Improving a nanobody against a DNA-binding HTH domain-containing protein

The target is a DNA-binding HTH domain-containing protein from Hyphomicrobiales, and the binder is a nanobody. Residues are numbered sequentially along each chain as shown, not by an antibody scheme.

Target sequence: MTEPQPDQAALDQLVGLPIAEVERDLILATLRETGGNRTHAAAILGVAIRTLRNKIGAYAAEGHDVPEPPSSFVA

Starting nanobody sequence: QVQLVESGGGVVQTGDSLMLSCTVSGHTFSTSAMGWFRQTPRKQREFVAAINSSGGRTIYGNSVKGRFTVSRDNAKNMVYLRMNSLKPEDTAVYFCAVHHLSIVLFVGEEEVRYWGQGTQVTVSS

Folding the sequences together gives this model.
Amino acid sequence: MTEPQPDQAALDQLVGLPIAEVERDLILATLRETGGNRTHAAAILGVAIRTLRNKIGAYAAEGHDVPEPPSSFVA
Amino acid sequence: QVQLVESGGGVVQTGDSLMLSCTVSGHTFSTSAMGWFRQTPRKQREFVAAINSSGGRTIYGNSVKGRFTVSRDNAKNMVYLRMNSLKPEDTAVYFCAVHHLSIVLFVGEEEVRYWGQGTQVTVSS
């Protein structure tokens, strides 16, 4: 008998969790993958940028690790 | 300034048990998953175990399943690794890790936000 594959183990970690907890970690993980780019993350997730900004603001207030926006230099 | 301090490493014999501890300061411990990695001089750092922020879900590397147990005490800001049935191939520097996220979905080093200094575990034949 073999152990479950990594993707099955990851799915098992989601089963039974509150959907809001899963949503939060998905949003934060996507935001990290975009280097903190809120516009890009919103496009990937299929949500309005205003909705995303409101959610990540709440996550920061709760003490979660919210990626910083990309460093930019605009004159 | 986040600090992770591992303790409990040492020299033991094959078949022995050992418990590693990690104390986290300067961070909101209860919002992060925590984990353990290990490294030998000739191999890349290997995932050992991780536990989600609530302590209810764990994942283990294939080489340690059934022998190692990860746990946490959020009130004390501590994470533990109990290692049973130790083998010479478990000899490594063990690193405590704070993850970016609260759920453990992936086990690569890129999931780690902060690393500890490491503690040596040596298992003699």

Every structure and every outcome below was computed, not measured: a structure prediction model scored each interface, and the effects come from comparing those scores.

1. The first mutant was p.His100Glu/p.Ser102Asp, with both replacements in CDR3. In the parent sequence, His100 packed against the target's Arg32 and hydrogen-bonded to its Asp65. Ser102 hydrogen-bonded to the target's Arg24 and Asp25, and its backbone made a further bond to Asp25. The mutant was less likely to bind, by the model, and the parent sequence was kept. No settled arrangement was predicted, so the new contacts cannot be read. A plausible reason is that both replacements brought negative charge close to acidic target residues, although arginines were also nearby.

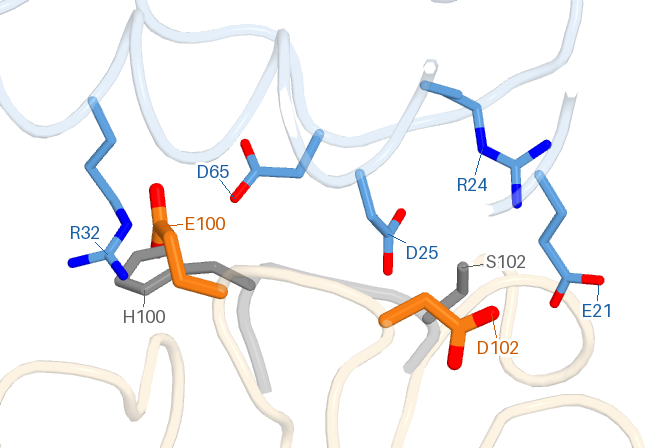
p.His100Glu/p.Ser102Asp laid onto the parent pose, near the target's Arg24, Asp25, Arg32 and Asp65, with old side chains gray, new ones orange and target residues blue. These views use one predicted model apiece and draw its polar contacts as dashes; the description keeps to bonds found in a majority of the models.

2. The next mutant carried a single replacement in CDR1, p.Thr31Val. Thr31 packed on the target's Gly63 and His64, and its side chain hydrogen-bonded to the backbone of Gly63. The mutant was expected to be a stronger binder and became the new parent sequence. Val31 gave up the hydrogen bond and kept only the packing on His64. The gain therefore did not come from added contacts; perhaps a small nonpolar side chain suited this spot because it had no polar group needing a partner.

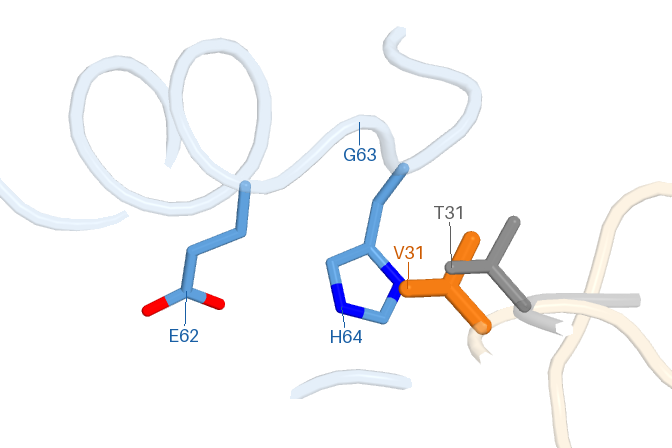
p.Thr31Val beside the target's Glu62, Gly63 and His64.

3. With Val31 in place, the third mutant was p.Ser102Lys/p.Ile103Phe. The backbones of both CDR3 residues hydrogen-bonded to the target's Asp25. The side chain of Ile103 also lay against Leu14, Leu17, Glu21, Val22 and Asp25 of the target, a largely nonpolar patch with acidic neighbors. In the prediction this mutant came out far behind, and it was dropped. The model gave no dependable placement for either new residue. Phenylalanine is nonpolar like isoleucine but larger, so poor fit is one possible cause; the lysine beside it may have contributed as well.

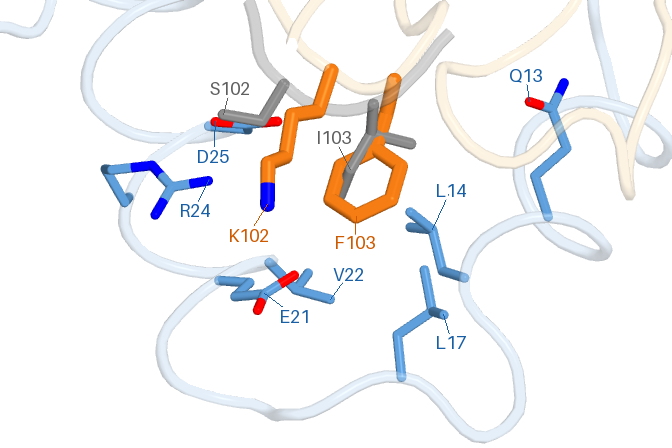
p.Ser102Lys/p.Ile103Phe near the target's Leu14, Leu17, Glu21, Val22 and Asp25.

4. The fourth mutant, p.Val31Asn/p.Leu101Tyr, changed CDR1 and CDR3 together. Val31 packed on the target's His64, while Leu101 packed on Asp25, Leu28 and Ala29. It was much less likely to bind, by the model, so the parent sequence stood. Neither new side chain could be placed with confidence. Tyrosine is bulkier than leucine and carries a polar group, which may have suited the surface around Leu28 and Ala29 poorly, but the pair does not show which replacement did the harm.

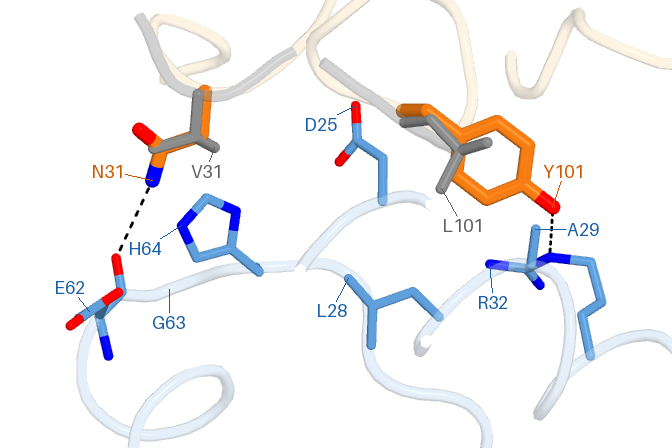
p.Val31Asn/p.Leu101Tyr, with the target's Asp25, Leu28, Ala29, Gly63 and His64.

5. In p.Asn52Asp/p.Ser102Asn, one replacement fell in CDR2 and the other in CDR3. Asn52 made only marginal contact with the target's Gln13, whereas the backbone of Ser102 hydrogen-bonded to Asp25. The mutant was expected to be a far weaker binder and was not carried forward. Its interface was too uncertain to describe. Asparagine is larger than serine, and crowding at position 102 is a possible explanation, though the added negative charge at position 52 cannot be ruled out.

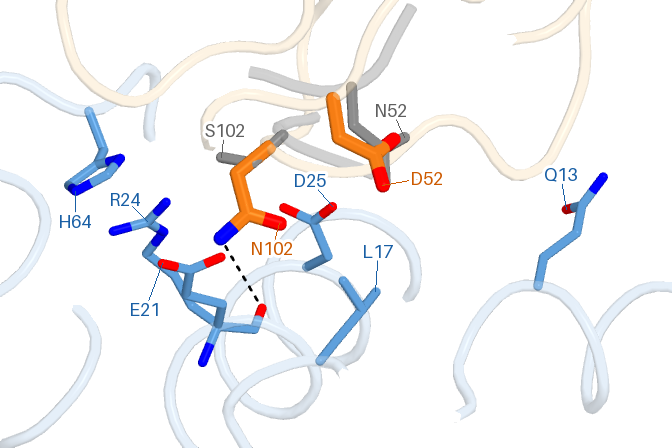
p.Asn52Asp/p.Ser102Asn near the target's Gln13, Leu17, Glu21, Arg24 and Asp25.

6. The sixth mutant was p.Arg57Lys/p.Leu105His. In CDR2, the side chain of Arg57 hydrogen-bonded to the backbone of the target's Val15 and packed on Leu17. In CDR3, Leu105 packed on Leu14. The mutant came out ahead in the prediction, and both replacements entered the parent sequence. Lys57 now bonded to the backbone of Asp12 and Val15 and packed on Gln13 and Leu17, while His105 packed on and hydrogen-bonded to Asp25. Ile103 also gained packing on Gln13. Histidine can hydrogen-bond to an acidic residue and leucine cannot, which may have helped, but the two replacements were not separated.

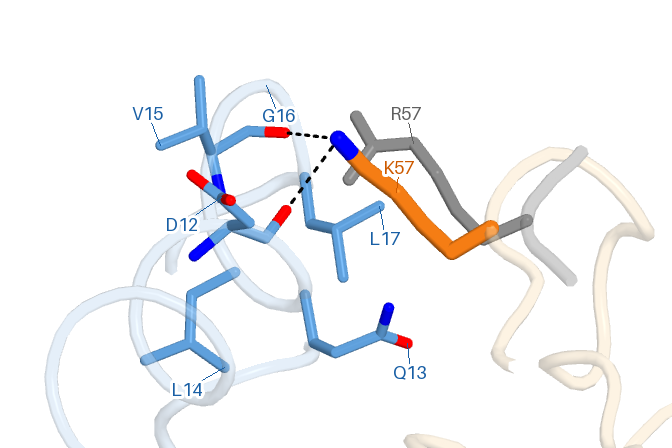
p.Arg57Lys, from the p.Arg57Lys/p.Leu105His mutant, beside the target's Asp12, Gln13, Leu14, Val15 and Leu17.

7. Four replacements followed at once: p.His27Met/p.Ser53Asn/p.Ile59Val/p.Glu111Asp. His27 in CDR1 just reached the target's Gly63. In CDR2, Ser53 grazed Glu21 and Ile59 grazed Gln13. Glu111 in CDR3 had no steady contact with the target in this parent. By the model, the mutant was more likely to bind, and all four replacements were retained. Asn53 now hydrogen-bonded to Glu21 and Val59 packed on Gln13, while Met27 and Asp111 made no steady contact. The new CDR2 contacts may account for some of the gain, asparagine offering a longer polar side chain than serine, but no single replacement can be credited.

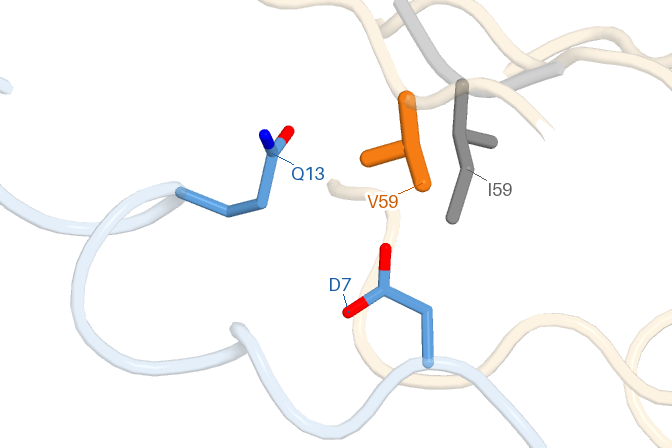
p.Ile59Val, from the four-replacement mutant, near the target's Asp7 and Gln13.

8. The eighth mutant was p.Lys57Arg/p.His100Tyr/p.Ile103Arg/p.His105Leu, which restored the original residues at 57 and 105. Lys57 held the backbone of the target's Asp12 and Val15, His100 met Arg32 and Asp65, and His105 met Asp25. Ile103 packed across Gln13, Leu14, Leu17, Glu21, Val22 and Asp25. The prediction put this mutant far behind, and the parent sequence was unchanged. None of the four new residues had a reliable position. Putting a charged arginine against the leucines and valine around position 103 is a likely contributor, among several.

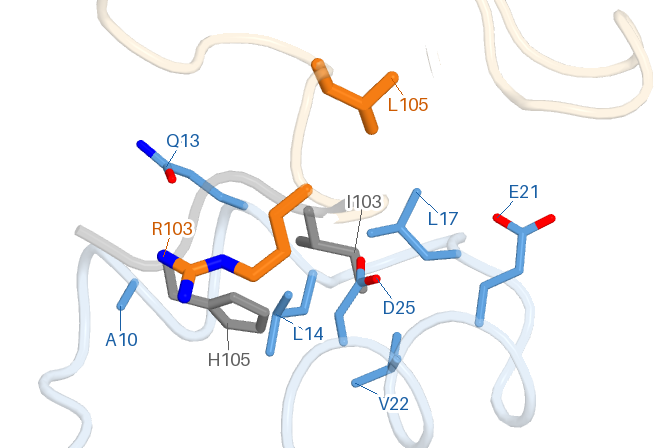
p.Ile103Arg/p.His105Leu, from the four-replacement mutant, near the target's Gln13, Leu14, Leu17, Glu21, Val22 and Asp25.

9. The ninth mutant, p.Lys57Arg/p.Phe106Leu, again restored arginine in CDR2. Lys57 bonded to the backbone of the target's Asp12 and Val15 and packed on Gln13 and Leu17; Phe106 in CDR3 had no steady contact. It was expected to be a far weaker binder and was rejected. Arg57 bonded to the backbone of Gln13 and Val15, and Leu106 only brushed Gln13. His105 gained contacts with Gln13, but Asn53 lost its bond to Glu21, Thr58 its backbone bond to Gln13, and Ile103 its packing on Gln13. Those losses may explain part of the drop, though not obviously its size.

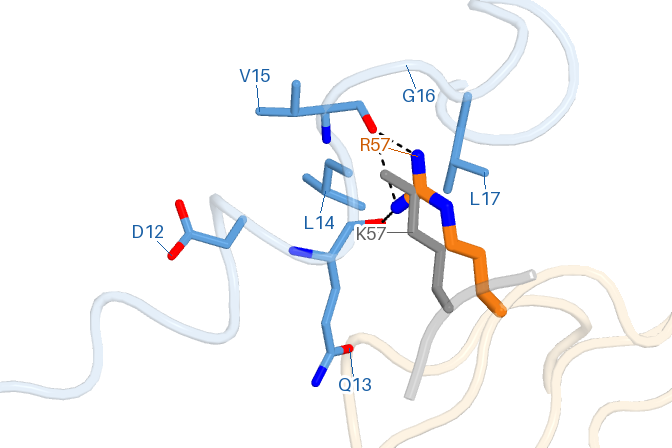
p.Lys57Arg, from the p.Lys57Arg/p.Phe106Leu mutant, beside the target's Asp12, Gln13, Leu14, Val15 and Leu17.

10. Next came p.Val31Leu/p.Val107Lys. Val31 packed on the target's His64, and Val107, in CDR3, had no steady contact. This mutant was much less likely to bind, by the model, and neither replacement was kept. Leu31 actually packed on both Gly63 and His64, while Lys107 still touched nothing steadily. The contacts do not explain so large a loss.

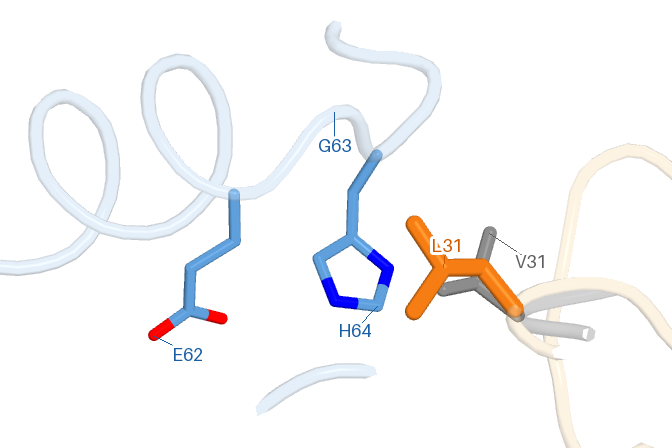
p.Val31Leu, from the p.Val31Leu/p.Val107Lys mutant, near the target's Glu62, Gly63 and His64.

11. The eleventh mutant was p.Lys57His/p.Ser102His/p.Ile103Lys/p.Val107Leu. Lys57 and Ile103 held the contacts already described, and Ser102 bonded to the target's Arg24 and, through its backbone, to Asp25. Val107 had no steady contact. The mutant came out far behind in the prediction, leaving the parent sequence in place. No clear binding arrangement emerged. Lysine at position 103 again set a charge against a largely nonpolar patch, which probably did not help, but four simultaneous replacements prevent a firm assignment.

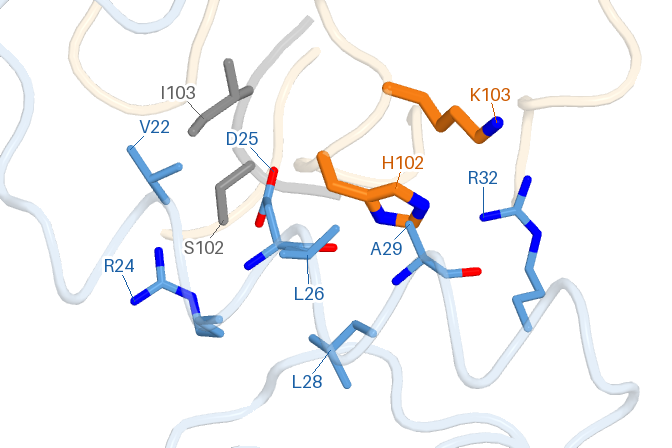
p.Ser102His/p.Ile103Lys, from the four-replacement mutant, laid onto the parent pose near the target's Val22, Arg24, Asp25 and Leu28.

12. A lone CDR2 replacement, p.Thr58Pro, was then examined. The backbone of Thr58 hydrogen-bonded to the target's Gln13. The model rated the mutant about level with the parent sequence, so the replacement was not adopted. Pro58 made no steady contact, and three neighboring contacts also went: Asn53 with Glu21, Ile103 with Gln13, and the packing of His105 on Asp25. The near-unchanged outcome suggests that these contacts added little to the prediction.

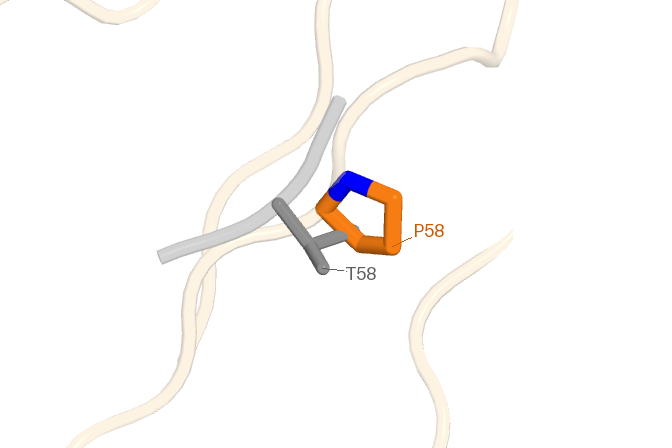
p.Thr58Pro, with no target residue close enough to be drawn.

13. The thirteenth mutant was p.Gly108Leu, in a part of CDR3 where Gly108 had no steady contact with the target. It was expected to be a weaker binder, and glycine was kept. Leu108 gained no contact of its own, yet Ile103 lost its packing on Gln13 and His105 lost both its hydrogen bond to and its packing on Asp25. Glycine has no side chain, so the added bulk may have disturbed the loop.

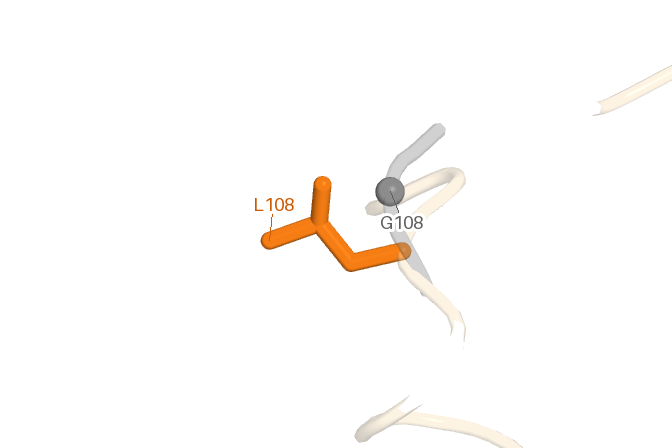
p.Gly108Leu, with no target residue close enough to be drawn.

14. Two CDR3 replacements made up p.His100Tyr/p.Val104Leu. His100 packed on the target's Arg32 and hydrogen-bonded to Asp65, while Val104 barely met Gln13. By the model, this mutant was far less likely to bind, and it was discarded. The new side chains had no trustworthy placement. Histidine can carry positive charge near Asp65 and tyrosine cannot, a possible factor that remains tangled with the change at position 104.

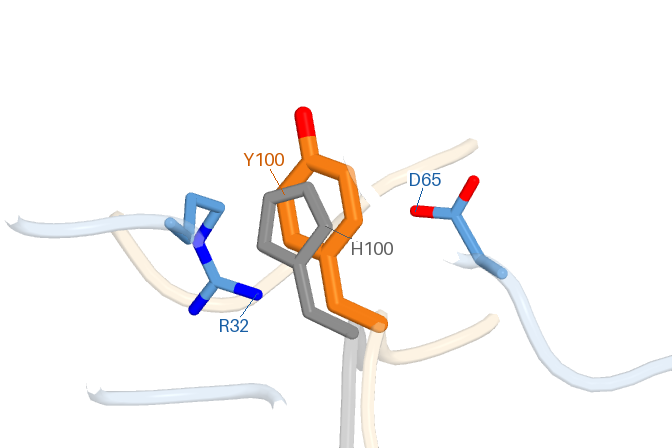
p.His100Tyr, from the p.His100Tyr/p.Val104Leu mutant, near the target's Arg32 and Asp65.

15. The fifteenth mutant, p.Thr28Tyr/p.Val31Asn/p.Lys57Ala/p.Leu101Asn, spanned all three CDRs. Thr28 lightly touched the target's Glu62 and Gly63, Val31 packed on His64, and Leu101 packed on Asp25 and Leu28. Lys57 made its usual backbone bonds and packing. The mutant was expected to be a much weaker binder, so the parent sequence remained. The model settled on no interface. Alanine cannot form the side-chain hydrogen bonds of lysine, which may be one part of the loss.

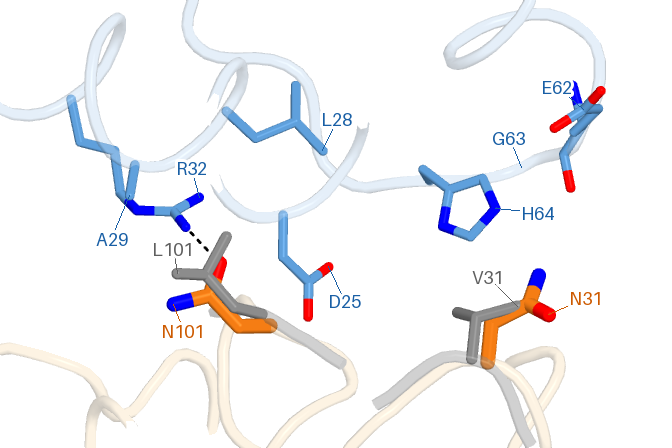
p.Val31Asn/p.Leu101Asn, from the four-replacement mutant, with the target's Asp25, Leu28, Ala29, Gly63 and His64.

16. In p.Thr58Pro/p.Phe106Gly, proline returned to CDR2 alongside a new CDR3 replacement. Thr58 made its backbone bond to the target's Gln13; Phe106 had no steady contact. The mutant came out ahead in the prediction, and both replacements joined the parent sequence. Neither new residue touched the target steadily, and the contacts of Asn53 with Glu21 and Ile103 with Gln13 were lost. Since p.Thr58Pro alone had been roughly neutral, the gain appeared only once Gly106 was added, though Gly106 was never tried alone. The contacts do not show why it helped.

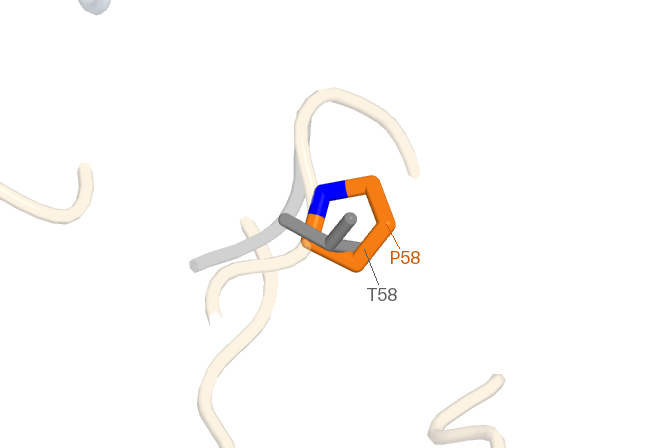
p.Thr58Pro, from the p.Thr58Pro/p.Phe106Gly mutant, with no target residue close enough to be drawn.

17. The next mutant was p.Glu110Ala/p.Arg113Val, at the far end of CDR3. Glu110 only skimmed the target's Arg32, but Arg113 packed on Asp65 and formed a salt bridge with it. The mutant was far less likely to bind, by the model, and was set aside. Ala110 made no steady contact and Val113 scarcely reached Asp65. Uncharged valine cannot replace the salt bridge, the likeliest reason for the fall.

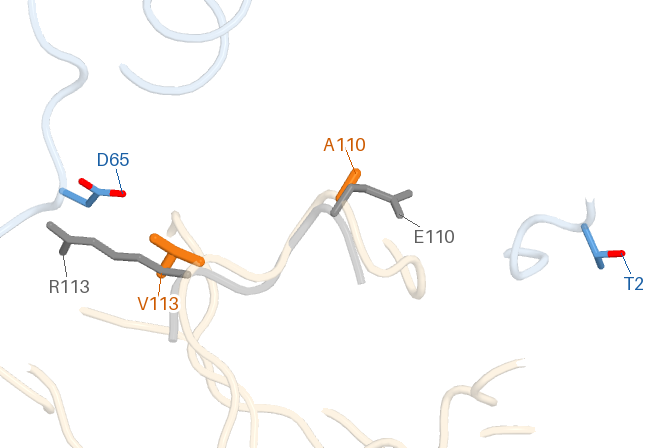
p.Glu110Ala/p.Arg113Val, with the target's Thr2 and Asp65.

18. The eighteenth mutant was p.Asn52Leu/p.Leu101Ile/p.Ile103Phe/p.Arg113Tyr. Asn52 had slight contact with the target's Gln13 and Leu17. Leu101 packed on Asp25 and Leu28, Ile103 filled the patch from Leu14 to Asp25, and Arg113 paired with Asp65. The prediction placed the mutant far behind, and nothing was carried over. Its contacts could not be resolved. Tyrosine lacks arginine's positive charge, so the loss of the pairing with Asp65 may have contributed, alongside three other changes.

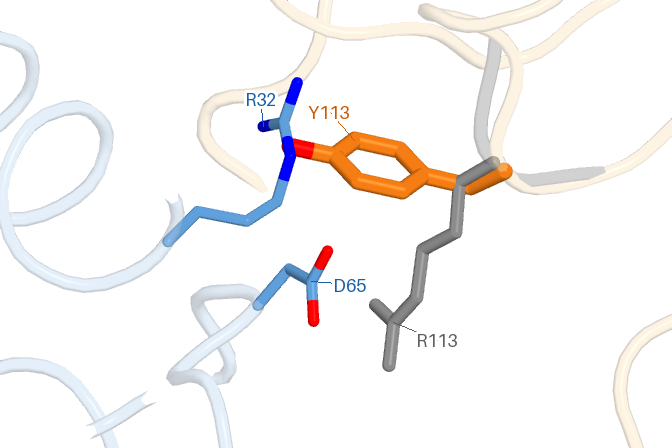
p.Arg113Tyr, from the four-replacement mutant, laid onto the parent pose near the target's Arg32 and Asp65.

19. The nineteenth mutant was p.Val31Leu/p.Val107Pro. Val31 packed on the target's His64, and Val107 now packed on Pro6. It was expected to be a far weaker binder, and the parent sequence was retained. Leu31 packed on Gly63 and His64, but Pro107 had no steady contact. Losing the nonpolar contact with Pro6 may have mattered, although it seems a small change for so large a drop.

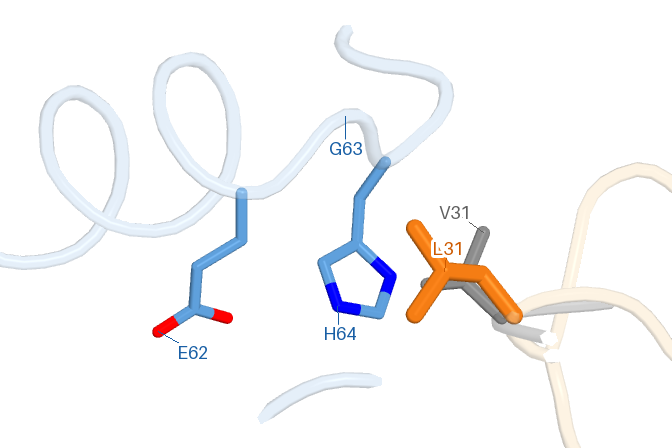
p.Val31Leu, from the p.Val31Leu/p.Val107Pro mutant, near the target's Glu62, Gly63 and His64.

The overall best was therefore the sixteenth mutant, predicted to be a far stronger binder than the starting nanobody. It combined p.His27Met, p.Thr31Val, p.Ser53Asn, p.Arg57Lys, p.Thr58Pro, p.Ile59Val, p.Leu105His, p.Phe106Gly and p.Glu111Asp.

Final nanobody sequence: QVQLVESGGGVVQTGDSLMLSCTVSGMTFSVSAMGWFRQTPRKQREFVAAINNSGGKPVYGNSVKGRFTVSRDNAKNMVYLRMNSLKPEDTAVYFCAVHHLSIVHGVGEEDVRYWGQGTQVTVSS

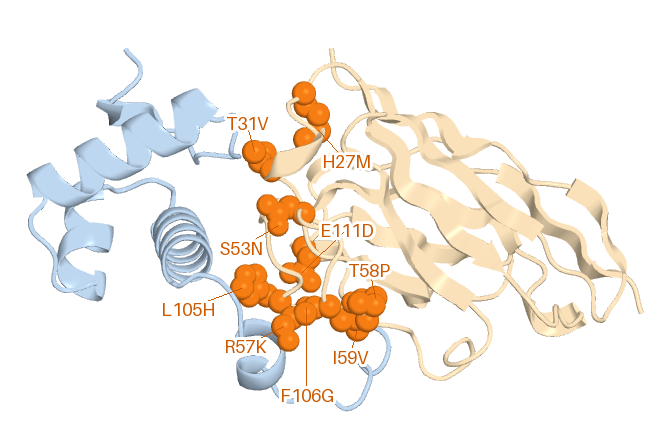
The whole final complex, with the target pale blue, the nanobody pale orange and the side chains that differ from the start shown as orange spheres.

What this target wants from a binder, as far as the predictions go, is a CDR3 with a nonpolar center and polar or charged flanks. They favor leucine at binder position 101, against the target's Asp25 and Leu28, and isoleucine at 103, against Leu14, Leu17 and Val22. Larger, polar or charged replacements there accompanied large losses, as did isoleucine at 101, always in combination with other changes. Small serine is favored at 102, where aspartate, lysine, asparagine and histidine all appeared in losing mutants.

Around the target's Asp65, the predictions favor histidine at 100 and positively charged arginine at 113. Acidic residues near Asp65 and Asp25 look unwise, as does removing the charge at 113. Histidine at 105 can meet Asp25, and lysine at 57 can hold the backbone of Asp12 and Val15; the two were gained together, so their separate worth is unknown.

At 31, valine beat threonine on its own. Leucine and asparagine there appeared only in losing combinations, so a small nonpolar side chain is the safer choice. Away from direct contact, glycine should stay at 108, glycine at 106 looks useful alongside proline at 58, and changes to valine 107 are best avoided. More contacts did not always mean a better prediction, so a contact count alone is a poor guide here.